# Side-chain swaps in a minibinder against a bacterial HNH domain-containing protein

Target, a bacterial HNH domain-containing protein (possibly a single domain of it): MFASPEREAGMIGEYECELCERIVGEVTKHHLIPRTRHSNKKNKKEFDRTEVRTRLALFCRPCHKQVHAVLTEKQLERDYNTLDFLKEHEEIAKFIAWIKTKPAGTQVTVRTNKKKGR

Starting minibinder: QRLSGLSPAEIDAIFDREWEKFEREYNRLEAEQRRIAERTGDEEAFERFMNREWRRGFRRFMRAAEEKVAQ

This is the structural model for those sequences.
Amino acid sequence: MFASPEREAGMIGEYECELCERIVGEVTKHHLIPRTRHSNKKNKKEFDRTEVRTRLALFCRPCHKQVHAVLTEKQLERDYNTLDFLKEHEEIAKFIAWIKTKPAGTQVTVRTNKKKGR
Amino acid sequence: QRLSGLSPAEIDAIFDREWEKFEREYNRLEAEQRRIAERTGDEEAFERFMNREWRRGFRRFMRAAEEKVAQ
């Protein structure tokens, strides 16, 4: 399935995307070095909130998509496992430069909202 | 070298227009592929396809916009 069947699509709130630095209303978790296993306790009890404190980065959805579209998981784990390395990648740097100029609404649109609601 | 003959506003308009083309195509493909994934249950194929189209589309957008600015 998608990485995890957790159904936690993203974290809603006011966050700074750690890749593009825009302030956005939703971020998703990116594991910079998630080689270790997750404890199954997350599904049972408390793990939910203490999500492994390994190196997590919070990315807005467009940035998260760009990272995974440009780099394989092996490359991410091996060569681009820090924010600094990610930002140095040519295609990611170009994306960051572009997305920084856009309003925070550049992402998966909640596509039905605009058609109604007058 | 800095005089491309375009104002900053004209450059922004070029990028916005090319971005809108990419976004429109991407959204159309996503809607189609989501329906396919719903029928087949193959969500990995959906992600793989959409990641590839995102990368291709973004590269095409950037190149087209940069090329038009350079004219």

All structures and changes in binding described here are computed predictions, not measurements.

## Trial 1: Y26->F and E47->M

The starting design is the first parent, meaning the best design so far, on which swaps are made. Y26->F removes a hydroxyl from binder helix 1, and E47->M removes a charge from helix 2. The model cannot place the parent reliably on the target, so neither old residue has known partners.

The variant is a poorer predicted binder and is dropped. Its placement is also uncertain, leaving no contacts to explain the decline.

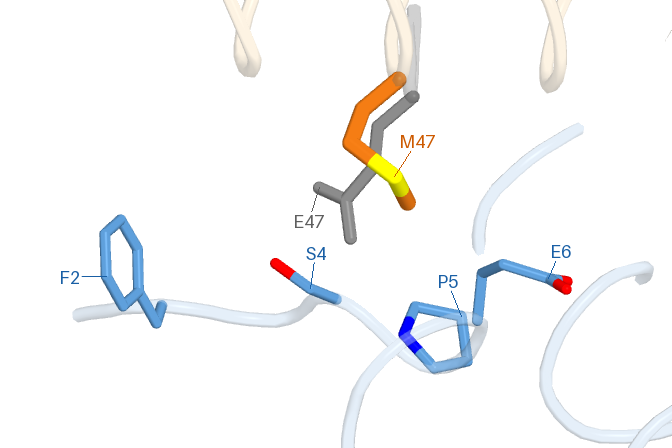
E47->M with target F2, S4, P5 and E6; in close-ups the old side chain is gray, the new one orange and the target's residues blue. Each close-up shows one of several predicted models, with close polar atoms joined by dashes; the text counts only contacts that most of the models share.

## Trial 2: F58->Y

This swap adds a hydroxyl to a ring in binder helix 2, whose partners are likewise unknown.

Computed binding is essentially unchanged, and the parent stays. With neither design settling on the target, the result says little about this position.

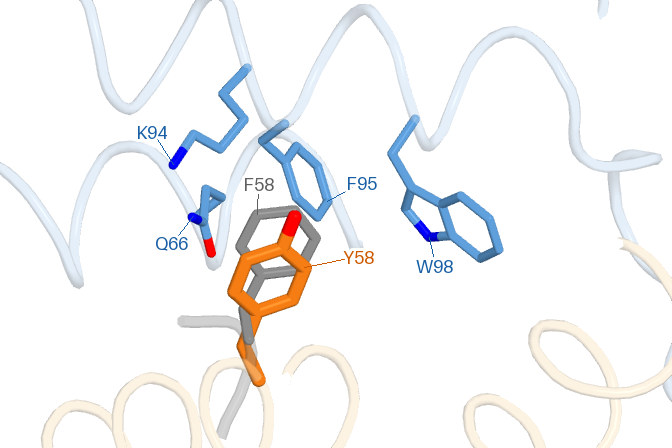
F58->Y with target Q66, K94, F95 and W98.

## Trial 3: N51->R and E67->R

Arginines replace a neutral amide and an acid in binder helix 2. Neither old residue has an assignable contact.

Predicted affinity rises sharply, and both swaps pass into the new parent. The binder now takes a defined position, with R51 lying against target F2, H68 and A69, while R67 finds no lasting partner. Arginine's long chain and flat tip can cover ring surfaces beyond the reach of asparagine, making R51 the likelier contributor, although the swaps are not tested separately.

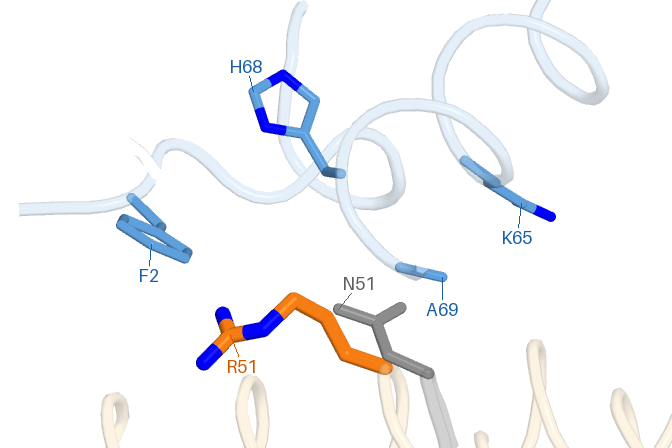
N51->R with target F2, K65, H68 and A69.

## Trial 4: R34->Y and F46->Y

Tyrosines go into binder helices 1 and 2, replacing residues that have no consistent contact with the target.

The modelled interaction gets weaker, so the parent is kept. Y34 rests against target F2 and R7, and Y46 touches and hydrogen-bonds to target S4. The binder also moves, bringing its Y26 against target K65 and its E30 against target E6 and into a salt bridge with R7. These added contacts do not explain the decline, but they show that touching more of the target need not improve a design.

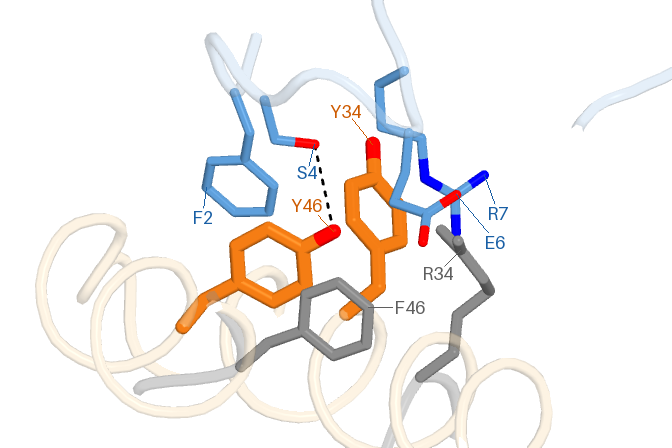
F46->Y and R34->Y with target F2, S4, E6 and R7.

## Trial 5: F58->Y

This swap is now made in a parent with a defined interface, where binder F58 sits against the rings of target F95 and W98.

Computed binding goes down, and phenylalanine is retained. Y58 keeps F95 but loses W98, while the binder shifts and its Y26 reaches target K65. A hydroxyl is probably costly on this nonpolar patch, a cost that may have gone unseen in trial 2 because there was no settled interface to disturb.

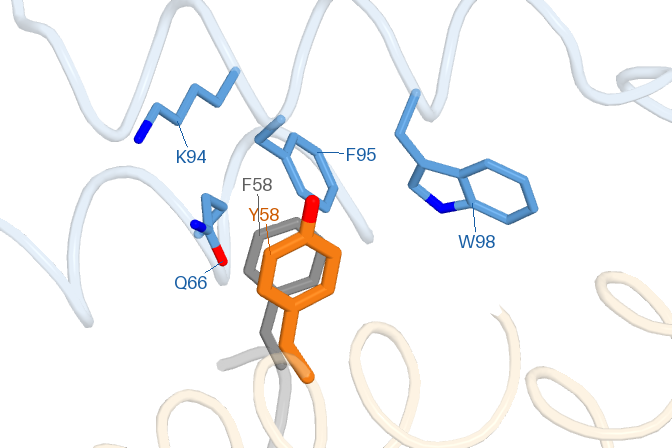
F58->Y with target Q66, K94, F95 and W98.

## Trial 6: R55->Y and F61->M

Both swaps are in binder helix 2. R55 lies along target A69, V70 and E91, forming a salt bridge with the last, and F61 leans on target W98.

By the model, the variant is less likely to bind, and it is set aside. Y55 covers the same residues, with a hydrogen bond to E91 replacing the salt bridge, and M61 still meets W98. Elsewhere, binder W19 loses target F95. The missing charge pair or looser aromatic packing could be responsible, and this trial cannot separate them.

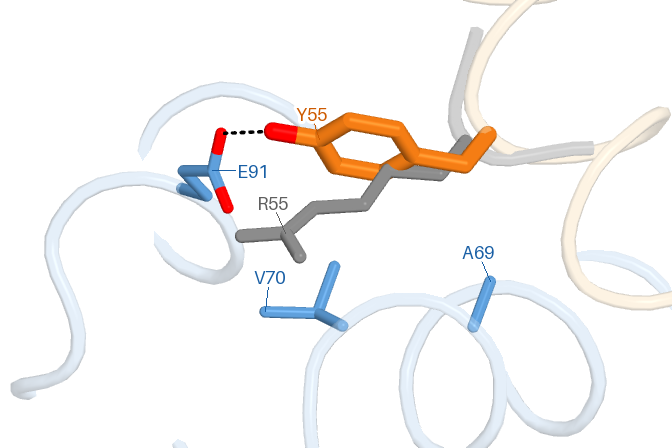
R55->Y with target A69, V70 and E91.

## Trial 7: F46->Y

One swap from trial 4 is made alone. Binder F46 has no regular partner on the target in this parent.

Predicted affinity falls steeply, and F46 stays. The model no longer finds a reliable placement for the binder. Contacts do not account for so large an effect from one hydroxyl, especially as Y46 appeared in a docked complex when accompanied by Y34.

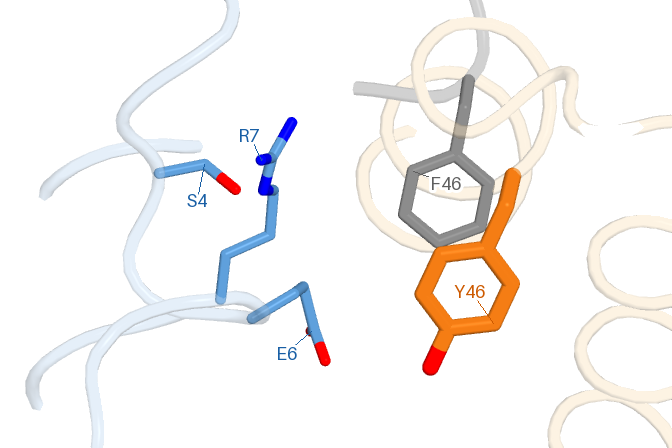
F46->Y with target S4, E6 and R7.

## Trial 8: F15->L and R51->I

In binder helix 1, F15 contacts target W98. In helix 2, R51 spans target F2, H68 and A69. Both become branched aliphatic residues.

The result is a much poorer predicted binder, which is discarded. Its position on the target is unresolved. Leucine lacks a flat face to offer W98, and isoleucine lacks arginine's reach and charge, so either swap could plausibly undo the interface.

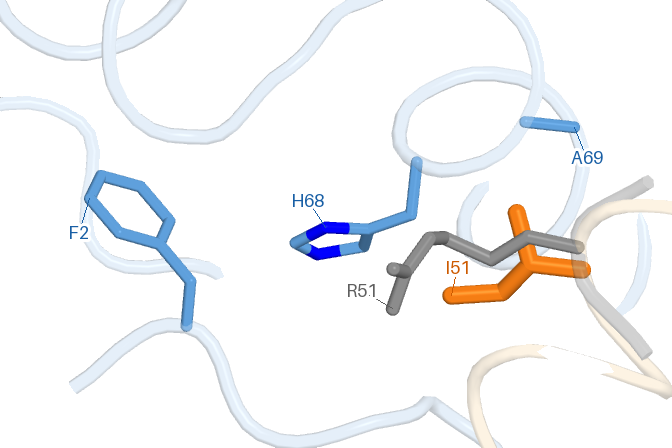
R51->I with target F2, H68 and A69.

## Trial 9: F15->L and E47->D

The leucine swap at binder F15, a partner of target W98, is paired with a shortening of binder E47, which touches target S4.

Computed binding drops a long way, and the parent is unchanged. Again no dependable complex emerges. F15->L is common to this trial and the previous one, which suggests that the ring matters, but in each case a second swap may share the blame.

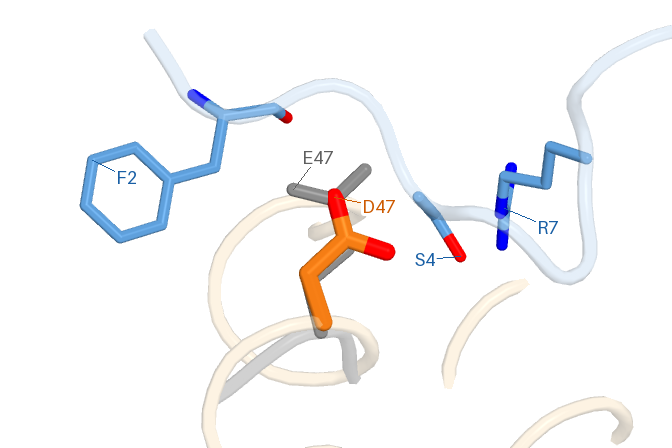
E47->D with target F2, S4 and R7, the variant laid onto the parent's pose.

## Trial 10: R55->Y

This swap from trial 6 is made with binder F61 left in place. The arginine contacts target A69 and V70 and pairs its charge with target E91.

The modelled interaction gets much weaker, and the variant is not kept. The binder loses its defined placement. This parent may depend on the salt bridge to hold its position, though that does not explain why the double swap in trial 6 remained docked.

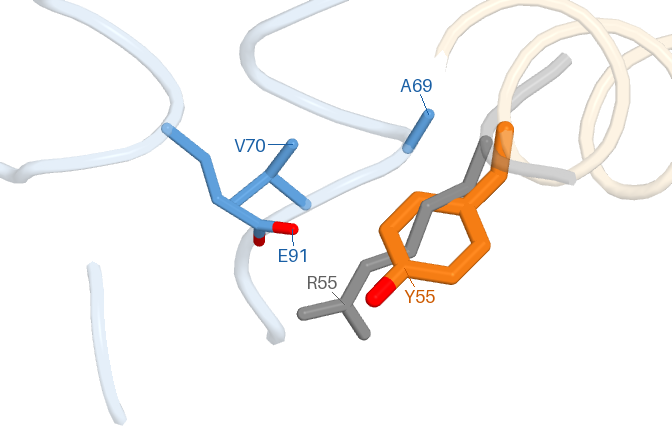
R55->Y with target A69, V70 and E91.

## Trial 11: D16->Y and E43->N

D16, in binder helix 1, only grazes target W98 and K102. E43, in helix 2, forms a salt bridge with target R7.

The variant is a better predicted binder and becomes the parent. In a shifted pose, Y16 lies against W98 and K102 and hydrogen-bonds to the backbone of target T101. N43 stays in contact with R7 without the charge pair. Tyrosine seems well suited to this edge of the site, with a ring for the tryptophan and the lysine's hydrocarbon chain and a hydroxyl for the backbone. The gain nevertheless belongs to the two swaps together.

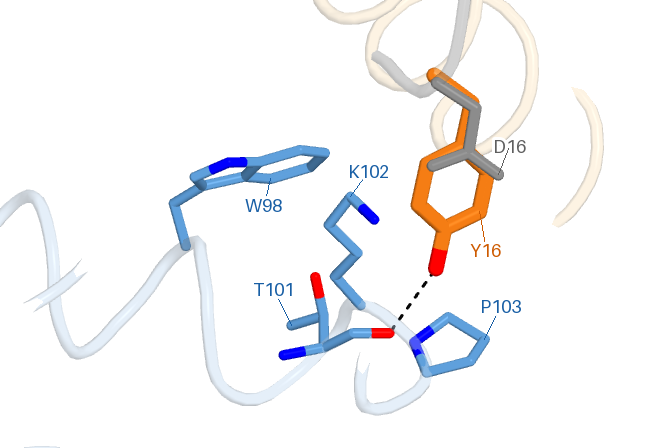
D16->Y with target W98, T101, K102 and P103.

## Trial 12: E30->Y

E30, in binder helix 1, makes only a glancing contact with target E6.

By the model, this variant is far less likely to bind, so E30 remains. Y30 presses against E6, and the binder moves. Removing one acid from beside another might be expected to help, and the new contact does not explain the loss. The bulky ring may push the binder out of a more favorable position.

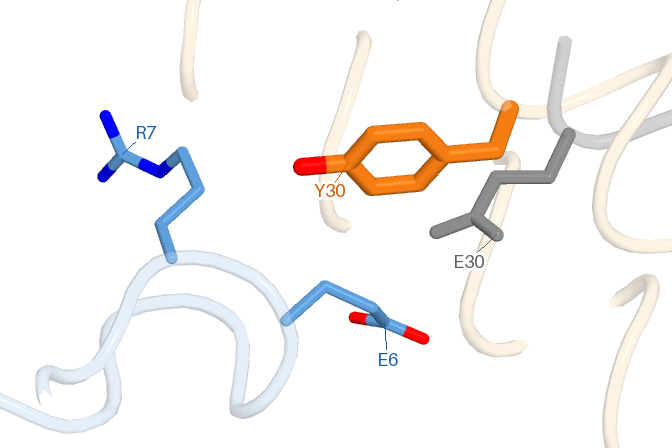
E30->Y with target E6 and R7.

## Trial 13: R55->Y

The swap is now made in the parent carrying Y16 and N43. Here binder R55 touches target A69 and V70 and forms a salt bridge with target E91.

Predicted affinity rises, and Y55 is carried forward. The ring lies across A69, V70 and E91, with a hydrogen bond to E91. Binder Y26 also gains contact with target K65, and binder F46 with target R7.

The local contacts of Y55 match those in trial 6, so they alone cannot explain the reversal from trials 6 and 10. The swaps of trial 11 may have seated the binder so that it benefits from a ring here and depends less on the arginine.

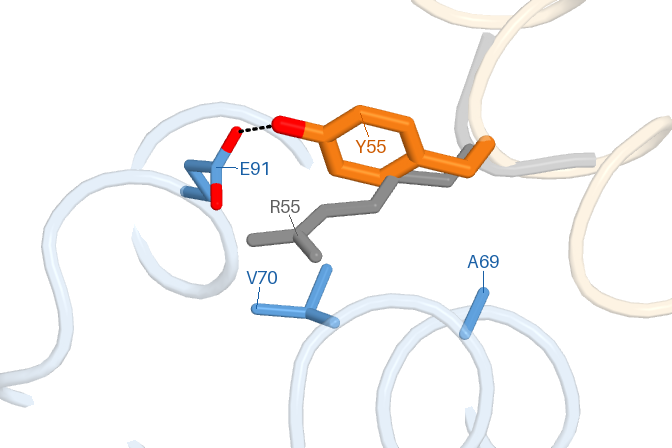
R55->Y with target A69, V70 and E91.

## Trial 14: M62->R and E66->D

In binder helix 2, M62 rests against target K94, and E66 just brushes the same lysine.

Computed binding goes down sharply, and neither swap is adopted. The model cannot position the variant with any certainty. R62 would put a positive charge beside K94 where methionine offered a neutral surface, and the shorter D66 may be less able to offset it. Repulsion is a plausible cause, though neither swap is isolated.

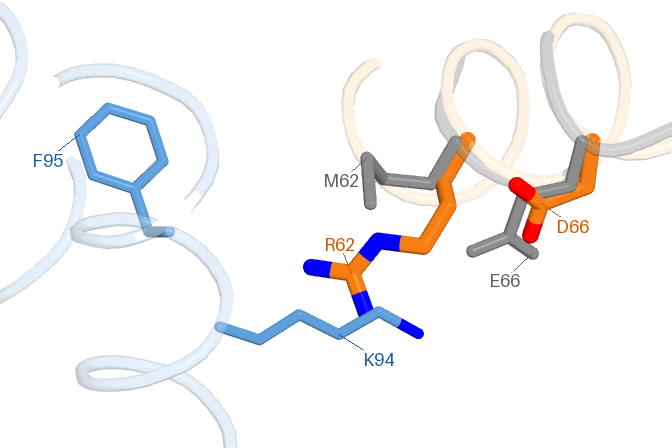
M62->R and E66->D with target K94 and F95, the variant laid onto the parent's pose.

## Trial 15: R59->Y

R59, one turn along binder helix 2 from Y55, forms a salt bridge with target E91.

The modelled interaction becomes far weaker, so the arginine is kept. The binder shifts, leaving Y59 with only marginal contact to target W98, and binder W19 loses target K102. Binder R34 also moves away from the like charge of target R7, evidently without making up the loss. With position 55 already neutral, R59 probably supplies the charge pairing that E91 needs.

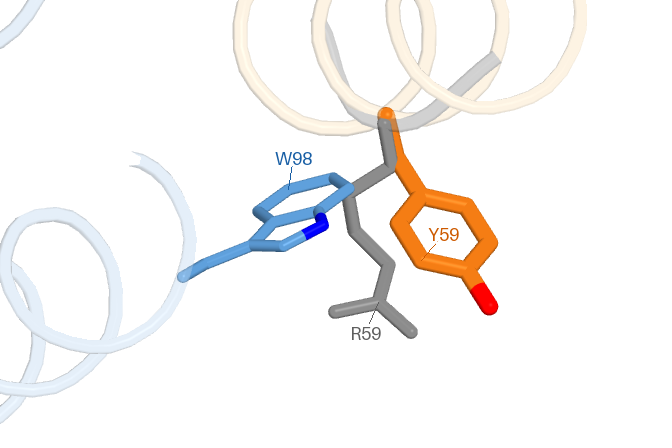
R59->Y with target W98, the old binder laid onto the new pose.

## Trial 16: E47->A

E47, in binder helix 2, touches target S4 and hydrogen-bonds to it.

Predicted affinity holds about level, and the parent is retained. A47 has no persistent target contact, so the bond to S4 appears to contribute little, as is common where water can take over a hydrogen bond. This adds to the suspicion on F15->L in trial 9, although aspartate could do harm that alanine does not.

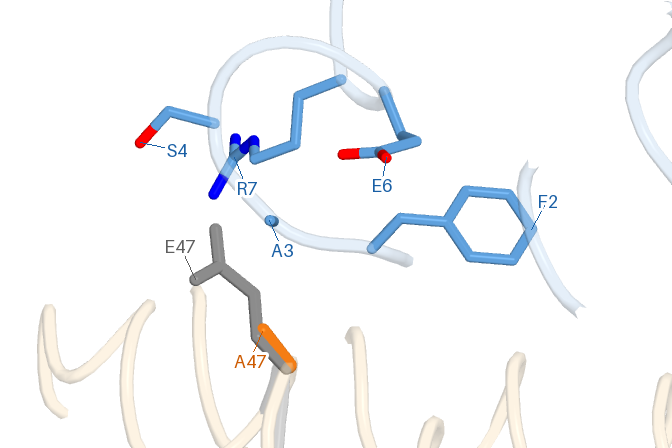
E47->A with target F2, A3, S4, E6 and R7.

## The final design

The best design comes from trial 13 and carries D16->Y, E43->N, N51->R, R55->Y and E67->R. It is a much better predicted binder than the start, and its interface is modelled with confidence.

Final sequence: QRLSGLSPAEIDAIFYREWEKFEREYNRLEAEQRRIAERTGDNEAFERFMRREWYRGFRRFMRAAERKVAQ

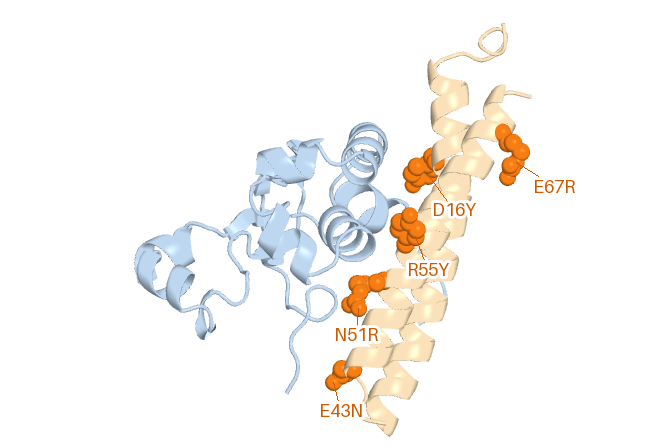
The whole final complex, with the target pale blue, the binder pale orange and the side chains that differ from the start as orange spheres.

## What this target wants from a binder

The predictions favor large nonpolar side chains around target F95 and W98. Binder W19 and F58 contact both, while F15 and F61 add to the cover of W98. Binder W54, never varied, spans target P62, K65, Q66, A69 and F95 and hydrogen-bonds to Q66. Y16 arrives with a predicted gain, but its contacts are not among the steady ones in the final model.

Around this core, the model favors a long arginine at binder position 51 against target H68 and A69, neutral M62 against target K94, and R59 paired with target E91. Tyrosine at binder position 55 suits target A69, V70 and E91, but helps only once Y16 and N43 are present. Binder Y26 adds contact with target K65. At the target's N-terminal loop, binder N43 and F46 meet R7, while the side chain of binder E47 appears dispensable.

In the docked designs, the predictions argue against tyrosine at binder positions 30, 46, 58 and 59. Less certainly, because these swaps come in pairs, they also disfavor losing the ring at 15, shortening the side chain at 51, or placing a positive charge beside target K94.